Reshaping a minibinder against arsenate reductase

Arsenate reductase, here from Pseudomonadota, is an enzyme that converts arsenate to arsenite. The site in question was a patch of helices and loops, rich in lysine and arginine, and the binder was an 87-residue minibinder. All structures and outcomes below were computed, not measured.

Target sequence: MTESTITDKATTTTVYGIKNCDTMKKALGWLDTHGIEFVFHDYKQSGISEQTLAAWVERLGLAKLVNRRGTTWRKLSDNDKEKFGPGKPPADAITMLRNHPSMIKRPIIVRGEACLSGFSEADYSRFFEN

Starting binder: SALEALLRLMREDPELRELARELVENGAENKELAKKQFDLIFDYIVKNASEEDLEIIDDNYYYDDEDDESFDELHKEYIEGIRKFLQ

Here is the predicted structure of the unmutated complex.
Amino acid sequence: MTESTITDKATTTTVYGIKNCDTMKKALGWLDTHGIEFVFHDYKQSGISEQTLAAWVERLGLAKLVNRRGTTWRKLSDNDKEKFGPGKPPADAITMLRNHPSMIKRPIIVRGEACLSGFSEADYSRFFEN
Amino acid sequence: SALEALLRLMREDPELRELARELVENGAENKELAKKQFDLIFDYIVKNASEEDLEIIDDNYYYDDEDDESFDELHKEYIEGIRKFLQ
Repeated sequence: MTESTITDKATTTTVYGIKNCDTMKKALGWLDTHGIEFVFHDYKQSGISEQTLAAWVERLGLAKLVNRRGTTWRKLSDNDKEKFGPGKPPADAITMLRNHPSMIKRPIIVRGEACLSGFSEADYSRFFEN
Repeated sequence: SALEALLRLMREDPELRELARELVENGAENKELAKKQFDLIFDYIVKNASEEDLEIIDDNYYYDDEDDESFDELHKEYIEGIRKFLQ
């Protein structure tokens, strides 16, 4: 998918992530092979708003949105890591995700009200069937 | 890729090579040990690698820790790559 212009939000599929990530290459390749049109948003290169992140937190939950396996997460202090804990208000975590986008789980697929985190062929087949 | 960055770092760092060897020797058949050994490797890299290499790894090293298939694919790729390097 290389076309960037889509005018109907309810039918537009947007894929968020980091272009050169190994998992992203698998996901985008799957979409291309299956003829699925999408808009790609590289949130490291182009940024991402806290409003968008807040919406994802509401839809997916903060735990499903945070990548804890990368080097940015590993550098965080214990106090900063605690901001992502259960029962915490999400505002500080959202600010940290905006400032350090590699801590956002990827890909994120958004199509209208539907939202999907992570790549698996089974999940994508179910999400995009028909 | 993050694996390519890891292999480059291993050329110049005997301690990192030993951590990677332990992943291959102890973690190839045991996912829980492999996850722990990956943590040791990347904690070491955070303390010892350049900011440029950390960024490459940070952008590229990813698996969904709630999805065993995501980890299985990464685990297989890293074991194969590290074995070839260490031979």

The first variant, Ser1→Pro/Ala2→Glu/Tyr63→His/Asp64→Glu, ranked lower than the starting design and was dropped. In the loop after binder helix 4, His63 kept the tyrosine's contacts with target Arg69, but Glu64 lost the aspartate's salt bridge to target Lys105. At the N-terminus, Glu2 brought a negative charge near target Asp22. The whole binder also shifted, making the cause hard to place.

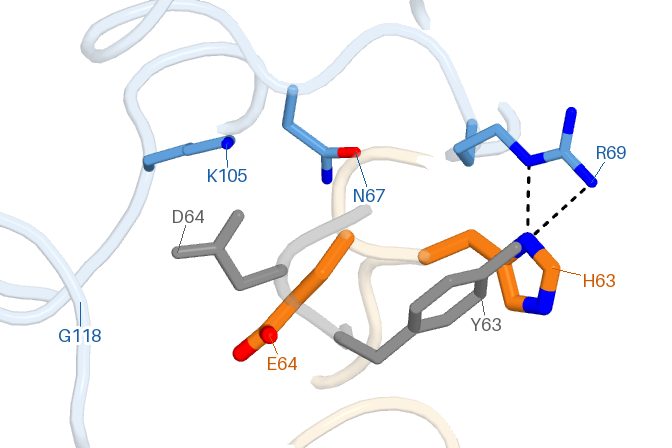
Tyr63→His and Asp64→Glu near target Arg69 and Lys105, with old side chains gray, new ones orange and target residues blue. Each close-up shows one of several predicted models, with close polar atoms joined by dashes; a bond that most other predictions lack is treated as absent in the text.

Glu55→Trp/Ile57→Thr/Tyr63→Val, also made from the start, was predicted to be very damaging. On helix 4, Thr57 still rested against target Thr71, while Trp55 gave up a salt bridge to target Lys44. Val63 hardly reached target Arg69, and neighboring Tyr62 lost its hydrogen bond to the backbone of target Arg106, suggesting a less well seated loop.

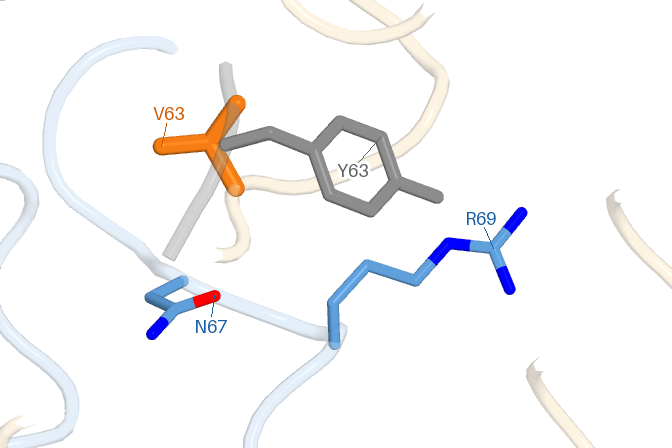
Tyr63→Val beside target Asn67 and Arg69.

With Asp39→Glu/Glu55→Lys/Tyr63→Phe, the design was less likely to bind than the start, by the model. Glu39, on helix 3, preserved the salt bridges to target Arg69 and Arg74, but Lys55 faced target Lys44 with a like charge. Phe63, lacking a hydroxyl, lay against Arg69 without hydrogen bonding, and binder Tyr62 again lost its bond to the target backbone.

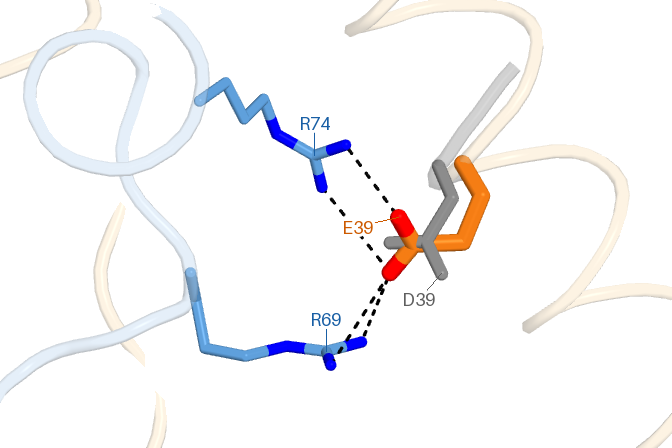
Asp39→Glu with target Arg69 and Arg74.

Ser70→Glu/His75→Asn/Glu77→Lys, all on helix 5, ranked higher and became the best design so far. Glu77 had sat near target Asp22, and lysine turned that repulsion into a salt bridge. Glu70 reached farther than serine and hydrogen bonded to target Thr23, while position 75 stayed off the interface. Either new contact may have outweighed the loss of binder Asp65's salt bridge to target Lys105.

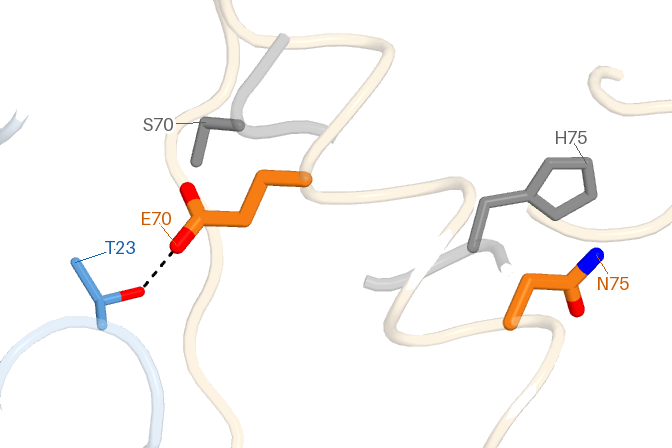
Ser70→Glu and His75→Asn, shown with target Thr23.

Built on that design, Glu55→Asp/Tyr61→Phe/Tyr62→Arg/Lys77→Ala ranked far lower. Tyr62 had nestled among target Cys21, Thr23, Asn67, Lys105 and Arg106. Arginine only grazed this pocket, perhaps repelled by its positive charges. Phe61 still touched target Arg69, but the salt bridges from binder positions 55 and 77 disappeared, as did binder Glu70's hold on target Thr23.

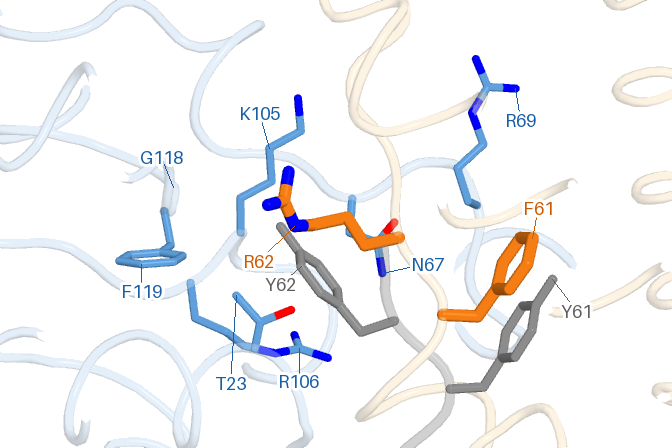
Tyr62→Arg and Tyr61→Phe among target Thr23, Asn67, Arg69, Lys105 and Arg106.

Lys31→Arg/Phe38→Leu was predicted to be advantageous and was carried forward. Neither helix 3 position made lasting contact with the target, before or after. Elsewhere, binder Asp65 regained its salt bridge to target Lys105, while binder Ile57 and Tyr61 lost some packing. The contacts did not clearly explain the gain.

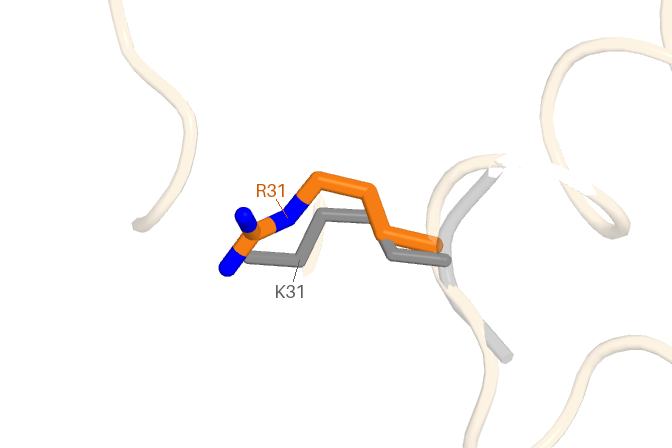
Lys31→Arg, with no target residue near enough to draw.

Next, Ala5→Val/Asn30→Asp/Asp67→Asn/Leu74→Val made the design more likely to bind, by the model, and all were kept. Binder positions 5 and 30 remained off the interface, position 67 still only brushed target Phe119, and Val74 skimmed target Asp22 and Thr23. The benefit may have been indirect, since binder Asp58 gained packing against target Ser102 and a hydrogen bond from its backbone to target Arg106.

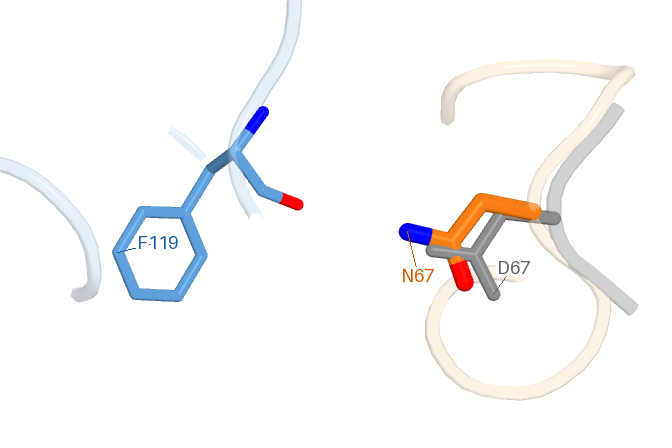
Binder Asp67→Asn next to target Phe119.

Ile57→Leu/Asn60→Ile/Tyr62→Trp ranked far below the best design so far. Tryptophan occupied the tyrosine's pocket and hydrogen bonded to target Asn67, but lost the contact with target Cys21 and the bond to target Arg106's backbone. On helix 4, Leu57 changed little and Ile60 made a main-chain hydrogen bond with target Asp22. Binder Asp58 and Asp59 both shed contacts, hinting that the helix fitted less well.

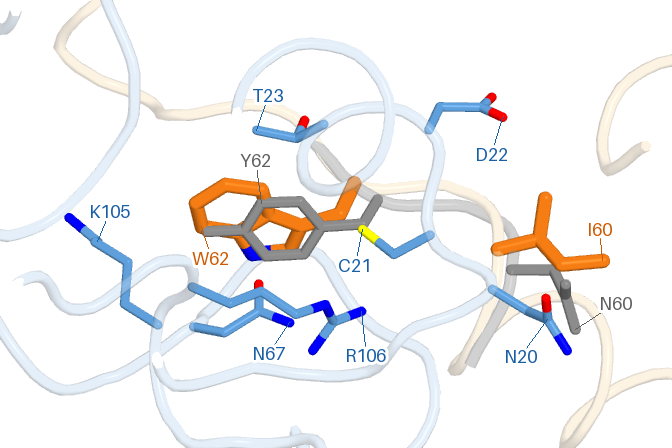
Tyr62→Trp and Asn60→Ile with target Cys21, Asp22, Thr23, Asn67 and Arg106.

Met10→Ala/Leu40→Ala/Glu55→Asp ranked higher and took over as the best design so far. The alanines, like the residues they replaced, lay off the interface, and the shorter Asp55 let go of target Lys44. Binder Ile57 and Tyr61 recovered their packing on target Thr71 and Arg69, though binder Asp58 and Asp65 lost contacts. The source of the gain was unclear, but the salt bridge at position 55 was evidently dispensable.

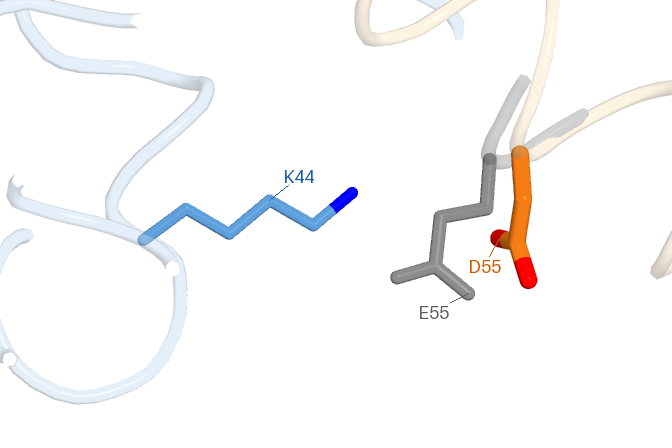
Glu55→Asp and target Lys44.

Phe42→Met/Asp43→Asn/Tyr62→Phe was predicted to be damaging. On helix 3, Met42 still leaned on target Arg74, but Asn43 reduced a salt bridge with that arginine to a hydrogen bond. Phe62 kept a ring in the pocket, yet had no hydroxyl to offer the backbone of target Arg106. Either loss could have mattered.

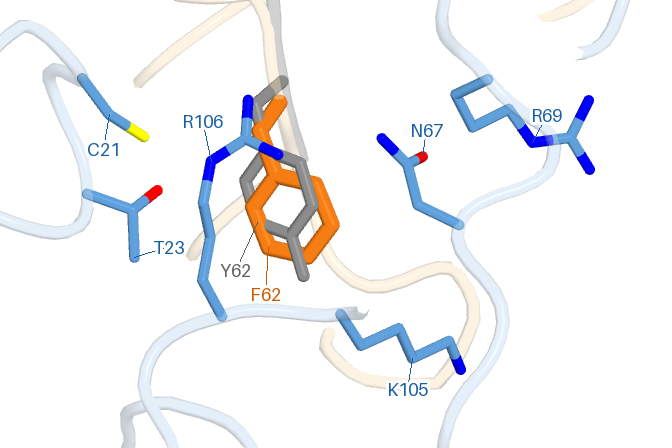
Tyr62→Phe among target Cys21, Thr23, Asn67, Lys105 and Arg106.

Asp59→Glu/Glu70→His left the design far less likely to bind, by the model. Glu59, on helix 4, retained the aspartate's contacts with target Ile18, Lys44 and Arg106 and added a hydrogen bond to target Asn20. His70 still bonded to target Thr23. Binder Asp58 traded packing on target Thr71 for a hydrogen bond, but such small changes did not account for so large a fall.

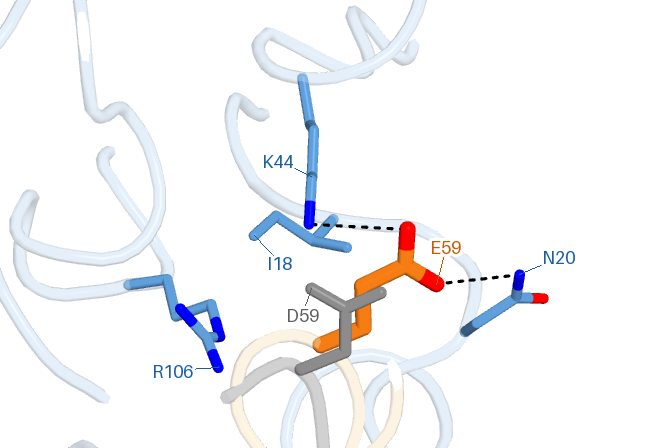
Asp59→Glu with target Ile18, Asn20, Lys44 and Arg106.

The variant Asp39→Ser/Asn60→Tyr/Glu73→Ile ranked much lower. Ser39 hydrogen bonded to target Arg74 but could not replace the salt bridges to it and to target Arg69. On helix 5, Ile73 swapped a salt bridge with target Lys26 for simple packing, while Tyr60 lay against target Asn20 instead of bonding to its backbone. Removing acids from opposite a basic surface was a plausible cause.

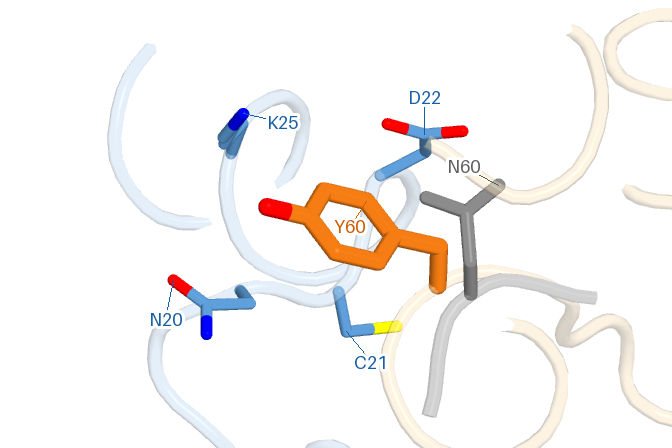
Asn60→Tyr near target Asn20, Cys21, Asp22 and Lys25.

Ala28→Gly/Leu54→Ala/Tyr62→Met was predicted to be strongly damaging. Position 28 made no lasting target contact, and Ala54 still met target Thr71, albeit with less side chain than leucine. Met62 entered the pocket but missed target Cys21 and the hydrogen bond to target Arg106, so a flexible, nonpolar chain was probably a poor substitute for tyrosine.

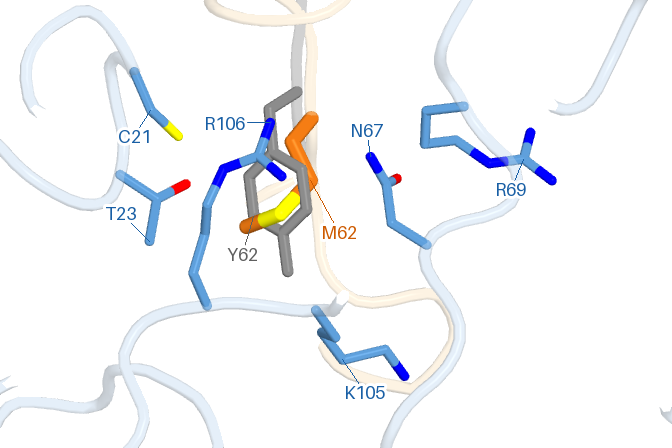
Tyr62→Met surrounded by target Cys21, Thr23, Asn67, Lys105 and Arg106.

By the model, Asp58→His/Asn60→Tyr/Glu70→Gln was far less likely to bind. The binder could not be placed reliably, so its new contacts were unknown. Asp58 had hydrogen bonded to the backbone of target Thr71 and Thr72 and to the side chains of target Thr72 and Ser102. Backbone amides and hydroxyls suit a small carboxylate, and histidine may not have fitted among them.

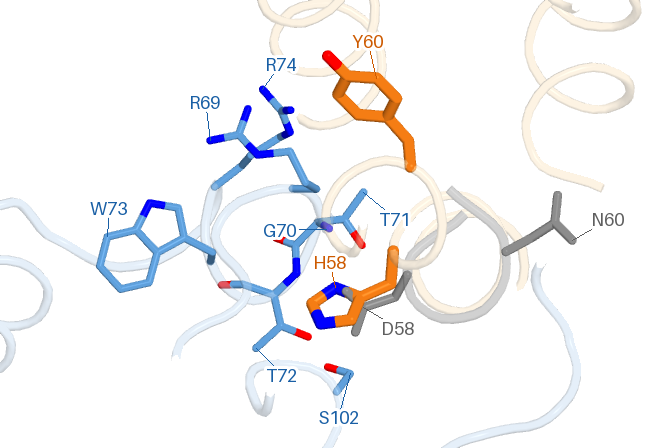
Asp58→His and Asn60→Tyr, laid onto the earlier design's pose, with target Thr71, Thr72 and Ser102.

Asp59→Arg/Tyr62→Trp/Glu70→His ranked far lower than the best design so far. Arg59 put a positive charge beside target Lys44, where aspartate had formed a salt bridge. Trp62 lost touch with target Cys21 and Arg106, and His70 came away from target Thr23. Each could have contributed.

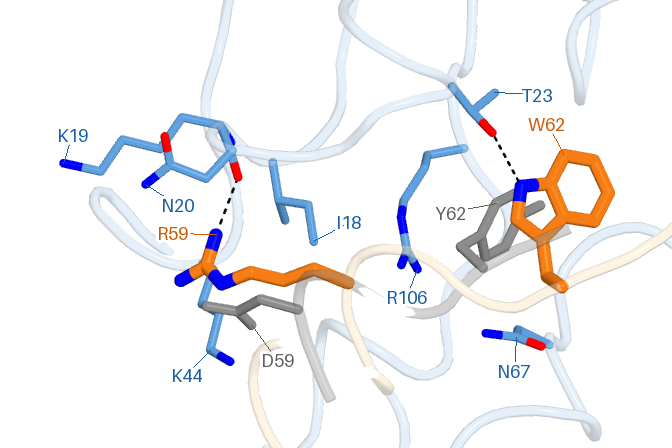
Tyr62→Trp and Asp59→Arg with target Ile18, Thr23, Lys44, Asn67 and Arg106.

Asp58→Phe/Asn60→Asp/Lys77→Phe was predicted to be highly damaging. Phe58 touched target Thr71 but made none of the aspartate's hydrogen bonds. Asp60 bonded to the backbone of target Asp22 while bringing like charges together, and Phe77 gave up the salt bridge to that same residue. Binder Phe42 and Val46 also slipped off target Arg74, suggesting that the disruption spread to helix 3.

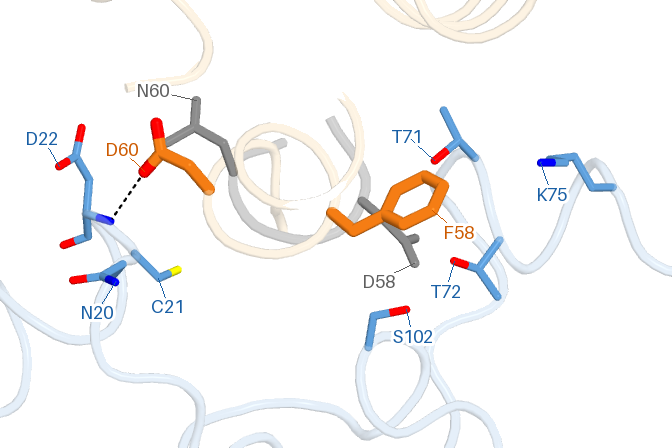
Asp58→Phe and Asn60→Asp with target Asn20, Asp22, Thr71, Thr72 and Ser102.

The best design overall was the one completed by Met10→Ala/Leu40→Ala/Glu55→Asp. It also carried Ser70→Glu/His75→Asn/Glu77→Lys, Lys31→Arg/Phe38→Leu and Ala5→Val/Asn30→Asp/Asp67→Asn/Leu74→Val. It ranked far higher than the start, and its interface was predicted with confidence.

Final binder: SALEVLLRLAREDPELRELARELVENGAEDRELAKKQLDAIFDYIVKNASEEDLDIIDDNYYYDDENDEEFDEVNKKYIEGIRKFLQ

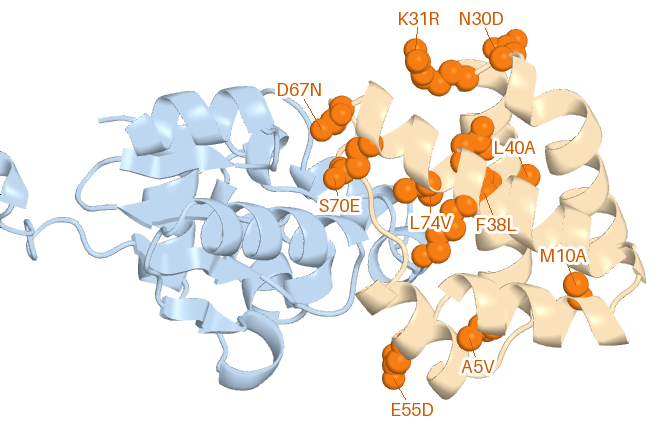
The final complex, with the target pale blue, the binder pale orange and side chains that differ from the start as orange spheres.

Taken together, the predictions favored a largely acidic binder face built around Asp58, Asp59 and Tyr62. Asp58 suited the hydrogen bond donors of target Thr71, Thr72 and Ser102, Asp59 paired with target Lys44, and Tyr62 supplied both a ring for the pocket and a hydroxyl for target Arg106's backbone. Every variant that replaced one of these binder residues ranked lower, even with a similar side chain, although other mutations always came along.

Around that core, the favored design had acids at positions 39 and 43 for target Arg69 and Arg74, at 64 for target Lys105 and at 73 for target Lys26. Binder Phe42, Val46, Leu54 and Ile57 gave nonpolar cover to the target helix bearing Thr71 and Arg74, binder Tyr61 and Tyr63 lay against target Arg69, and binder Glu70 reached target Thr23. Charge was best matched locally, with Lys77 opposite the target's acidic Asp22. The predictions argued against like charges near target Asp22 or Lys44, bulky rings at binder position 58, and removing the acids or tyrosine hydroxyls that met the target's arginines.